Student: The target is a histidine kinase from Hyphomicrobiales, possibly just one domain of it.

Target sequence: MKKALLIAMLVLAAPGLAQAKTLKFPSDAPIASIKIPDSWNPKETDTGVDATSSDDAVYLSADVAELKSMDKTVSDAIDFLKEVGVTVDPKTLKETPVEEFNGMQMTTLDWDGKDENGPVSVGLALIQTSPTKGLVVTYWGTKGDEEKHQKELVDILLSIKPIVK

Starting binder sequence: EPTLLTSFIRIVERLIEIFERALEVARRRGDEEAARDAEELVEFYRGYLRILEALDAAVRAGGEGVEEAADIALEAFMRWIRSQ

Here is the predicted structure of the unmutated complex.
Amino acid sequence: MKKALLIAMLVLAAPGLAQAKTLKFPSDAPIASIKIPDSWNPKETDTGVDATSSDDAVYLSADVAELKSMDKTVSDAIDFLKEVGVTVDPKTLKETPVEEFNGMQMTTLDWDGKDENGPVSVGLALIQTSPTKGLVVTYWGTKGDEEKHQKELVDILLSIKPIVK
Amino acid sequence: EPTLLTSFIRIVERLIEIFERALEVARRRGDEEAARDAEELVEFYRGYLRILEALDAAVRAGGEGVEEAADIALEAFMRWIRSQ
């Protein structure tokens, strides 16, 4: 009993073995791929993908944009957050430098905010995937609950790869 | 004092920085088409940024209700730019 339980716990604790789904989006003309844990129930949307952590603590969407209208895609993400009751405190804005990863340029902007249930963290990742295409990744999470998903969120973002033709 | 408009201005500034970095990469690789695309994006968003900055200055100079009017004007400008 004790040895079998220890072996089972070692197998369950094996790092990097979480089941994840690689999605290529948009499905009709993929421009990027993303790897999202199965526990987040990733789903394809009209403009990309979305997912929610298993405890509903963190929401994420990745939306494809033409770079000449990336401001519109950002505006749509902001409108979505308003529709779900999220407000941000502009004084709390934190940014990352523009960095290259996987052949793409990326930066993030993050704020503190609130929703109906209390304090939240809100963020946008802005990614150029090609000379003409990019992604707006929107994420928001409940403060106090989201912290256990921070590694998953980072791993999801770093899994993003361009689909080059 | 930072506002939602100020945050959106930062977003547009970050986009310009992305495209300036992409221009640098394209030039190092000798990719003339990618460089031209990046230059056009930088020029486009710099023009847009000037409009947003003028709007922000108007909002800070105005009084009550200007922020709502600025949001409406910003949305109208965004639609006009996209229709070009």

Tutor: Every structure and binding outcome here is a computed prediction rather than a measurement.

Student: How do E1I and Y45H together affect binding strength?

Tutor: Predicted binding decreases. The binder's Tyr45, on helix 2, hydrogen-bonds to the target's Asp71 and the backbone of Leu67 and Met70. The shorter histidine reaches only Asp71, and the pose shifts. At the binder's tip, Glu1 grazes the target's Lys91, while isoleucine finds no lasting partner. Neither substitution can be blamed alone.

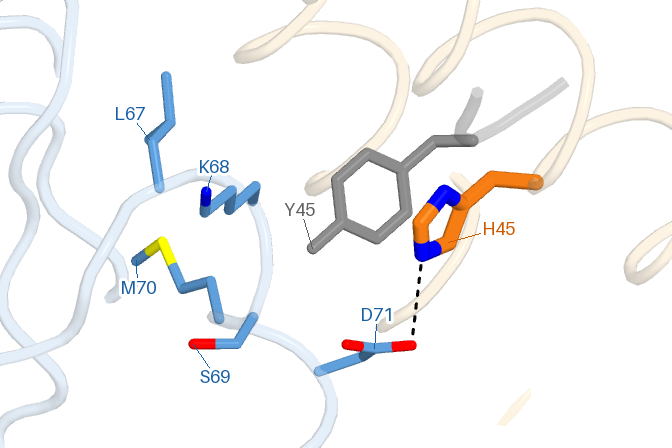
Y45H beside target residues Leu67 to Asp71, with the old side chain gray, the new one orange and the target's residues blue. The close-ups each come from a single predicted structure, whose polar contacts are dashed; the discussion ignores those that don't recur across predictions.

Student: Might V25E be expected to bind more poorly?

Tutor: No, it should bind better, and it becomes the parent sequence. Val25, on binder helix 1, hardly reaches the target's Gln105. Glutamate lands near the target's Glu100, a like charge, so its own contacts don't explain the gain. The binder's Arg21 does acquire a hydrogen bond to Gln105, which may contribute.

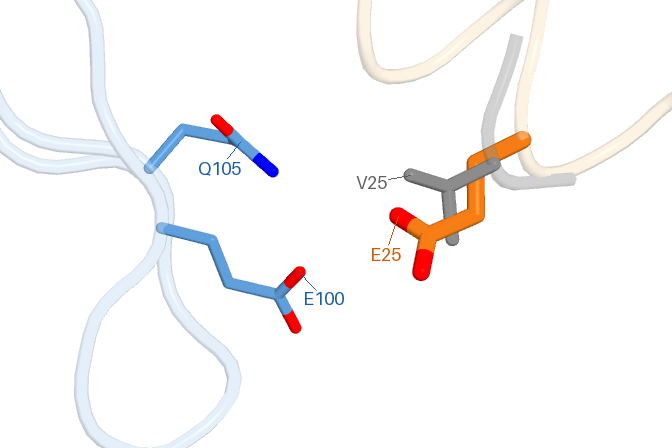
V25E with the target's Glu100 and Gln105.

Student: Does the candidate with I18A and Y45L lose or gain affinity?

Tutor: It is predicted to lose a great deal, and no reliable binding arrangement emerges. Ile18, on binder helix 1, nestles against the target's Val98, Gln105, Leu126 and Gln128. Alanine would probably leave a hollow there, while leucine cannot make Tyr45's side-chain hydrogen bonds. Either could be responsible.

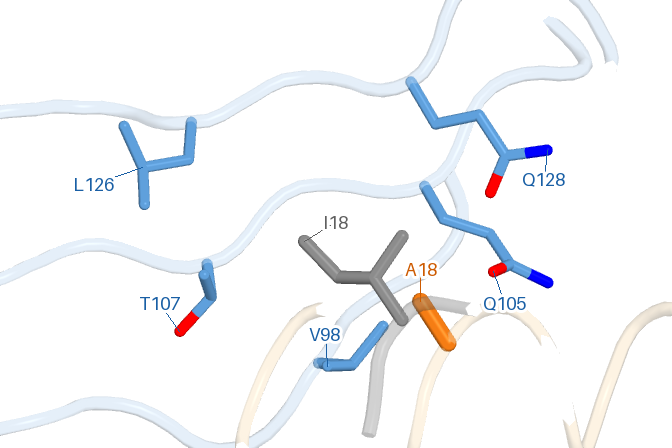
I18A with the target's Val98, Gln105, Thr107, Leu126 and Gln128.

Student: Are L4M and R10I expected to increase affinity?

Tutor: No, a decrease is expected. Both lie on binder helix 1. Met4 keeps leucine's contact with the target's Pro90 and adds Val88. Ile10 still touches the target's Leu93 but loses arginine's salt bridge to Glu95, the likelier cost, though the pairing leaves that open.

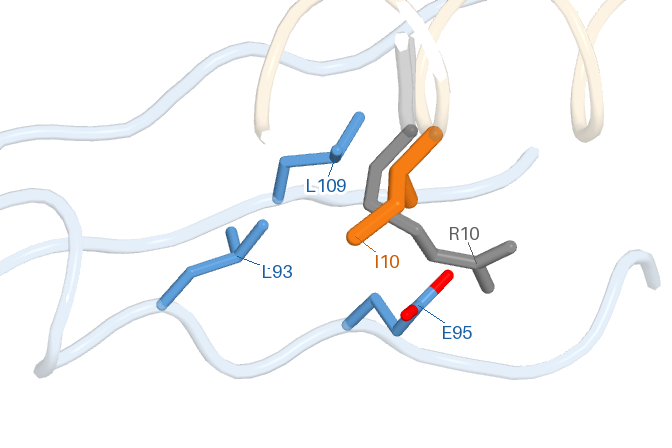
R10I with the target's Leu93, Glu95 and Leu109.

Student: Is my colleague right that P2E binds more poorly than the parent sequence?

Tutor: No, predicted binding is comparable. In the binder's opening loop, glutamate rests against the target's Pro90 and Lys91 just as proline does, so the ring seems dispensable.

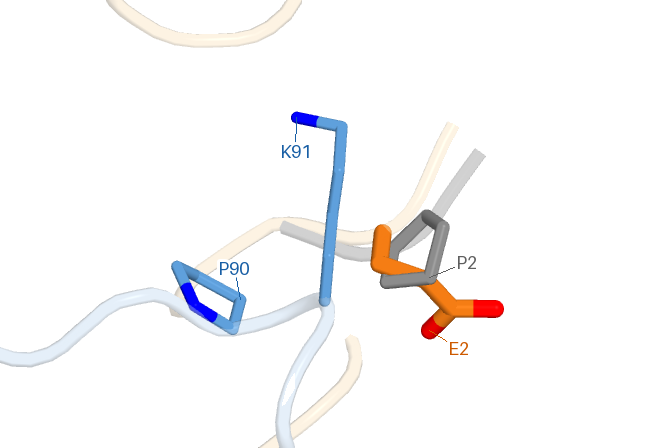
P2E with the target's Pro90 and Lys91.

Student: Does F19K improve complementarity?

Tutor: No, modelled binding worsens sharply. Phe19, on binder helix 1, lies against the target's Leu67 and Gln128. Lysine trades that packing for a hydrogen bond to Leu67's backbone. A flexible, charged chain is apparently a poor replacement for a broad nonpolar ring here.

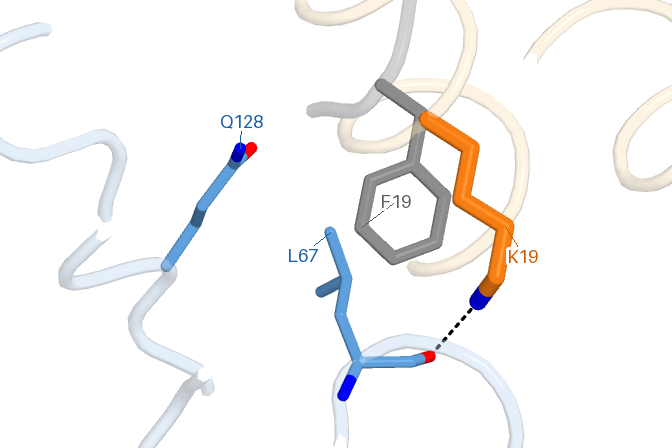
F19K with the target's Leu67 and Gln128.

Student: What is the impact of R10K with R82T?

Tutor: Predicted binding strength falls. The binder's Lys10 touches the target's Leu93 and Glu95 but, despite its charge, forms no salt bridge. On binder helix 3, Thr82 gives up arginine's contact with the target's Ser75 and its salt bridges to Asp76 and Asp79. Lost charge pairing at either site could explain the decline.

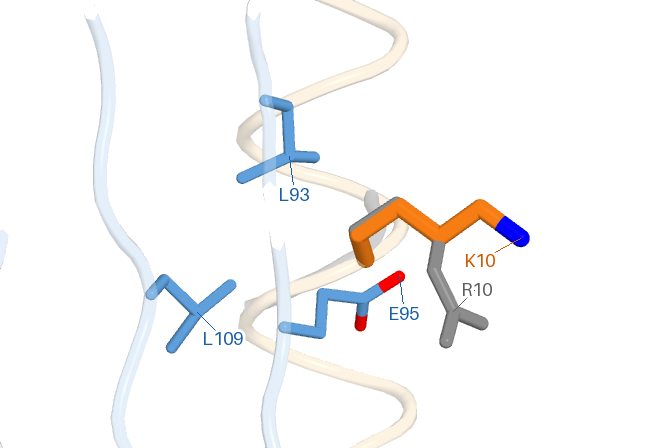
R10K with the target's Leu93, Glu95 and Leu109.

Student: Might Y48R with M78R weaken binding?

Tutor: No, this candidate should bind better, and both substitutions join the parent sequence. On binder helix 2, Arg48 replaces tyrosine's hydrogen bond to the target's Asp71 with a salt bridge. On helix 3, Arg78 keeps methionine's contacts with the target's Ser75 and Ile78, hydrogen-bonds to Ser75 and pairs with Asp79, though it nears the positive Lys82. Positive charge plausibly suits this acidic target helix, but the credit can't be divided.

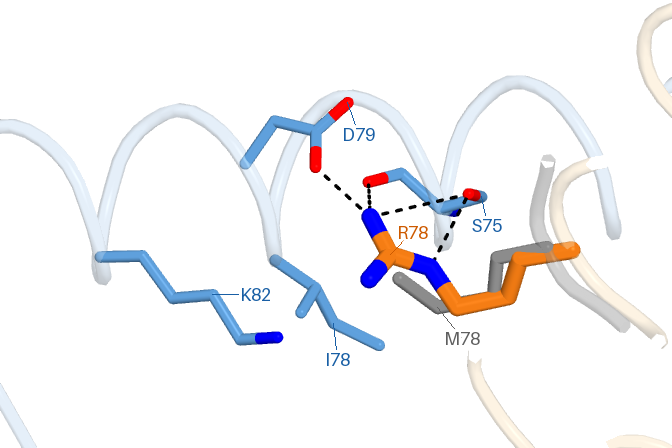
M78R with the target's Ser75, Ile78, Asp79 and Lys82.

Student: Do R21E and Y45L together lose or gain affinity?

Tutor: They lose heavily in the prediction, which yields no trustworthy complex. Arg21, on binder helix 1, hydrogen-bonds to the target's Gln105 and Val98 backbone. Glutamate would bring negative charge near the target's Glu99 and Glu100. But Y45L also removes tyrosine's hydrogen bonds and appears in the earlier collapse, so both are suspects.

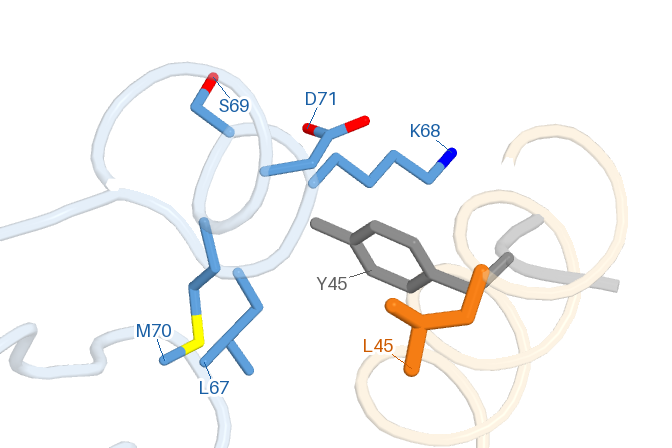
Y45L laid onto the earlier design's pose, with target residues Leu67 to Asp71.

Student: Is E40Q expected to raise affinity?

Tutor: No change is expected. Glu40, on binder helix 2, forms a salt bridge with the target's Lys68, while glutamine makes no lasting contact. That bridge seems to add little, as is common for pairs exposed to water.

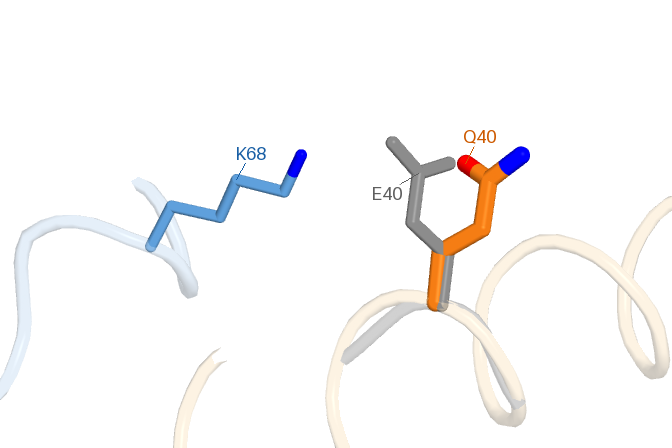
E40Q with the target's Lys68.

Student: My colleague thinks R78Y binds more poorly. Is that so?

Tutor: No, computed binding is similar. The binder's Tyr78 loses the salt bridge to the target's Asp79, but lies along Asp71, Lys72 and Ser75 and hydrogen-bonds to Asp71. These contacts may compensate, so positive charge isn't essential here.

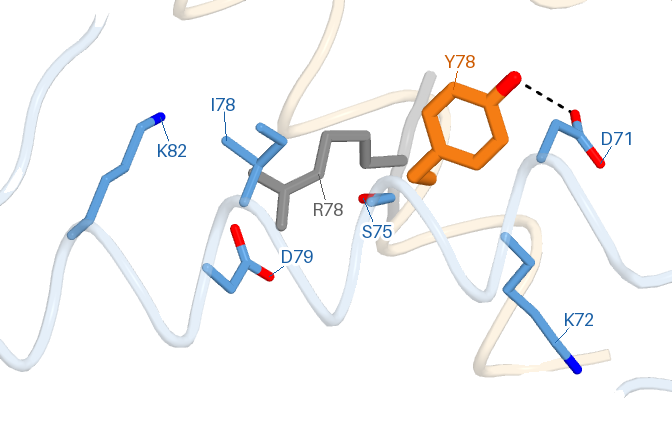
R78Y with the target's Asp71, Lys72, Ser75, Ile78, Asp79 and Lys82.

Student: Do R14K and Y45N improve the fit?

Tutor: No, predicted binding is essentially unchanged. On binder helix 1, Lys14 preserves most of arginine's role: the salt bridge to the target's Glu95, the hydrogen bond to Thr96's backbone, and contact with Thr107 and Leu109. The binder's Asn45 loses steady contact with the target altogether. Tyrosine is therefore not indispensable, and lost contacts alone can't explain the earlier results at that position.

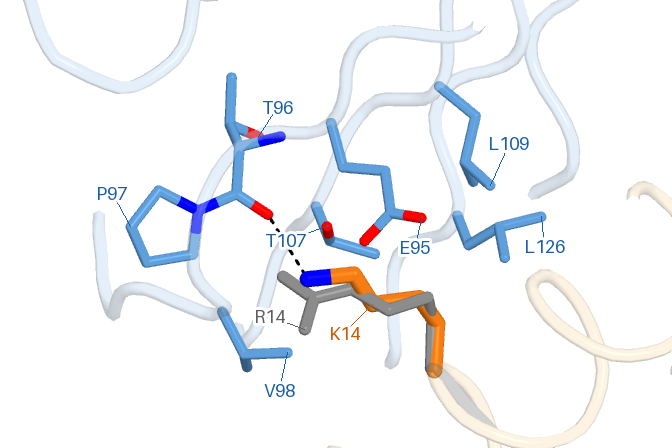
R14K with the target's Glu95 to Val98, Thr107, Leu109 and Leu126.

Student: What do L4Q and A22M do to binding strength?

Tutor: It is predicted to be unaffected. The binder's Gln4 stays against the target's Pro90 and hydrogen-bonds to Val88's backbone. Further along helix 1, Met22 reaches the target's Leu67 and Gln128, where alanine only brushes Gln128. The binder's Phe19 meanwhile loses Gln128, so contact may simply be redistributed.

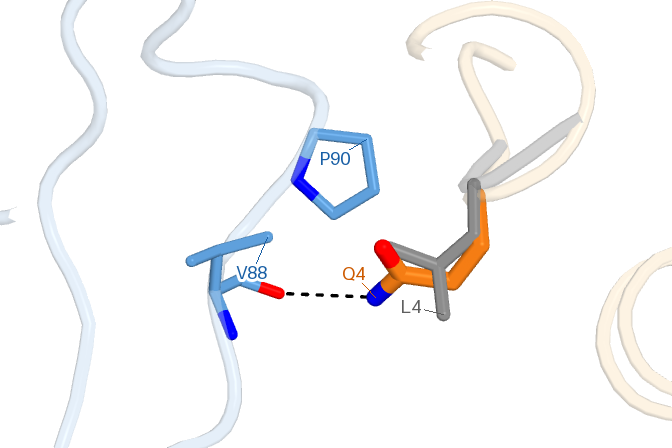
L4Q with the target's Val88 and Pro90.

Student: Might E40N with R82H bind more poorly?

Tutor: No, binding should be similar. The binder's Asn40 gives up the bridge to the target's Lys68. Its His82 loses the bridge to Asp79, but retains a hydrogen bond to Ser75 and touches Lys72. Neither bridge appears necessary.

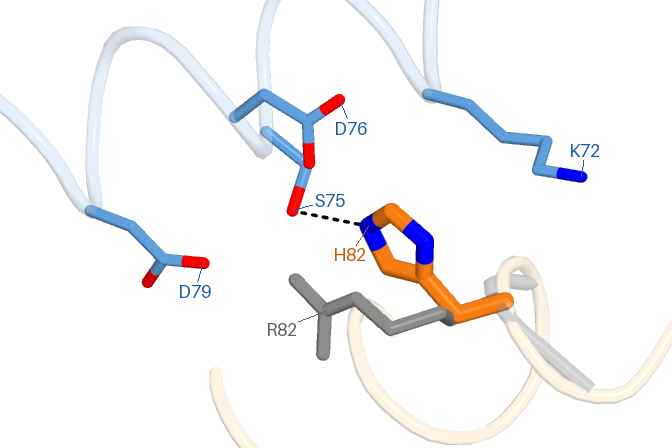
R82H with the target's Lys72, Ser75, Asp76 and Asp79.

Student: Does Y45F lose or gain affinity?

Tutor: Neither, by prediction. Removing the binder's hydroxyl abolishes its hydrogen bonds to the target's backbone, while the ring stays against Leu67, Lys68 and Asp71. Those bonds evidently contribute little overall.

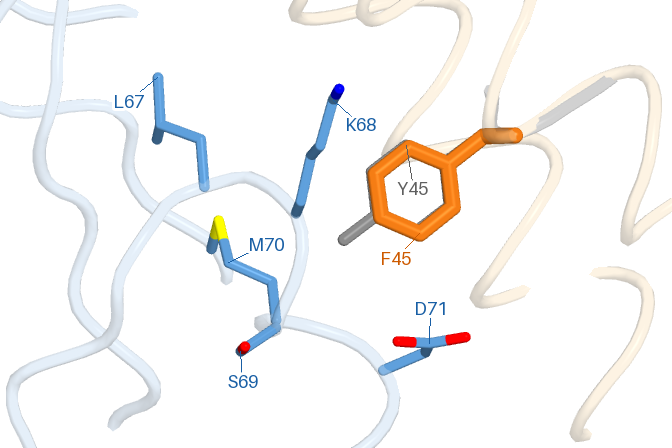
Y45F with target residues Leu67 to Asp71.

Student: Are L4M and I18E expected to increase affinity?

Tutor: No, a steep decrease is expected, with no dependable placement of the binder. Its Ile18 sits against the target's nonpolar Val98 and Leu126, where burying a carboxylate would be costly. Swapping Leu4 for methionine beside the target's Pro90 looks milder, although neither substitution is tried alone.

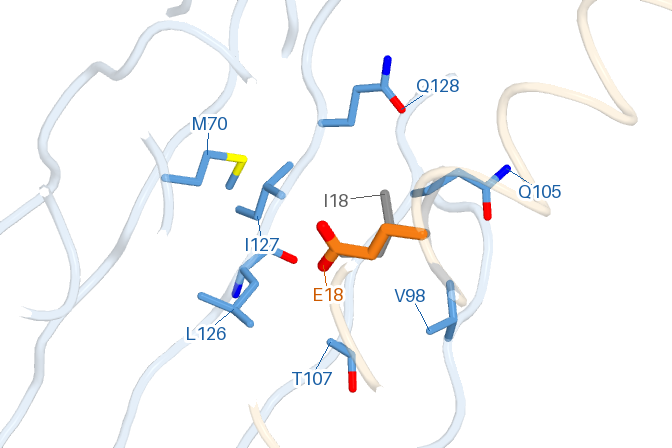
I18E laid onto the earlier design's pose, with the target's Met70, Val98, Gln105, Thr107 and Leu126 to Gln128.

Student: Is my colleague right that R21L weakens binding?

Tutor: No, modelled binding is comparable. The binder's Leu21 keeps contact with the target's Val98 without arginine's hydrogen bonds, so nonpolar contact seems sufficient. The earlier collapse with R21E more likely reflects the added negative charge or the accompanying Y45L.

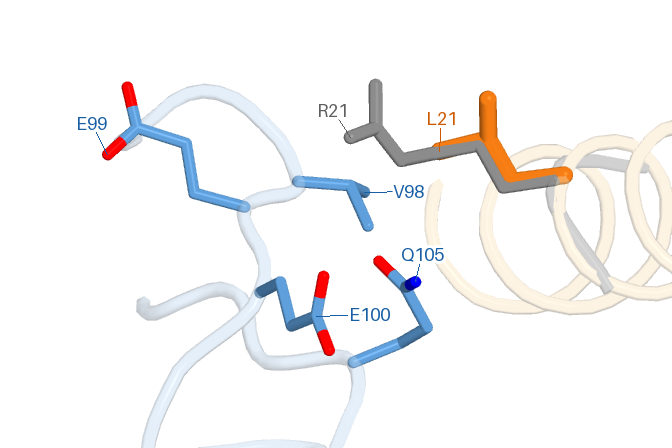
R21L with the target's Val98, Glu99, Glu100 and Gln105.

Student: Which candidate is best overall?

Tutor: The one carrying V25E, Y48R and M78R, which is predicted to bind far better than the starting binder.

Final sequence: EPTLLTSFIRIVERLIEIFERALEEARRRGDEEAARDAEELVEFYRGRLRILEALDAAVRAGGEGVEEAADIALEAFRRWIRSQ

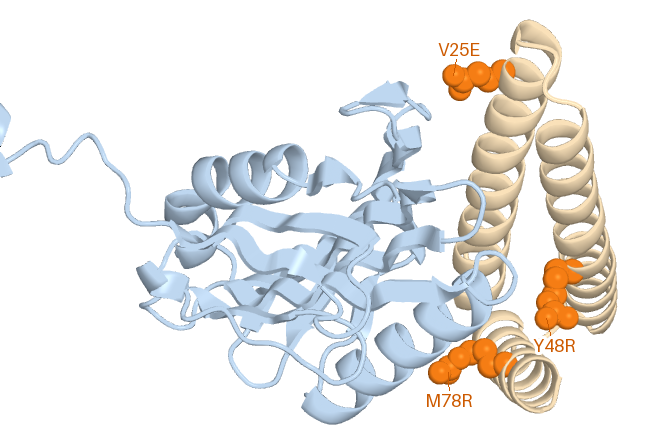
The final complex, with the target pale blue, the binder pale orange and the side chains that differ from the start as orange spheres.

Student: What does this target want from a binder?

Tutor: The predictions favor a nonpolar face on binder helix 1, with Ile11, Leu15, Ile18 and Phe19 covering target residues such as Leu67, Met70, Val74, Val98 and Leu126. The clearest evidence is for Phe19, while Ile11 and Leu15 are never varied. Beside that face, the target's Glu95 seems to prefer arginine at binder position 10 and accepts arginine or lysine at 14.

The predictions also favor Glu25, and Arg48 with Arg78 facing the target's Asp71 and Asp79, though tyrosine serves equally at 78. Binder positions 2, 21 and 40 tolerate the right replacements with little change, and 45 accepts phenylalanine or, alongside R14K, asparagine.

Avoid lysine at 19. On the weaker evidence of paired substitutions, also avoid shrinking or charging Ile18, replacing Arg10, and placing glutamate at 21 or leucine or histidine at 45.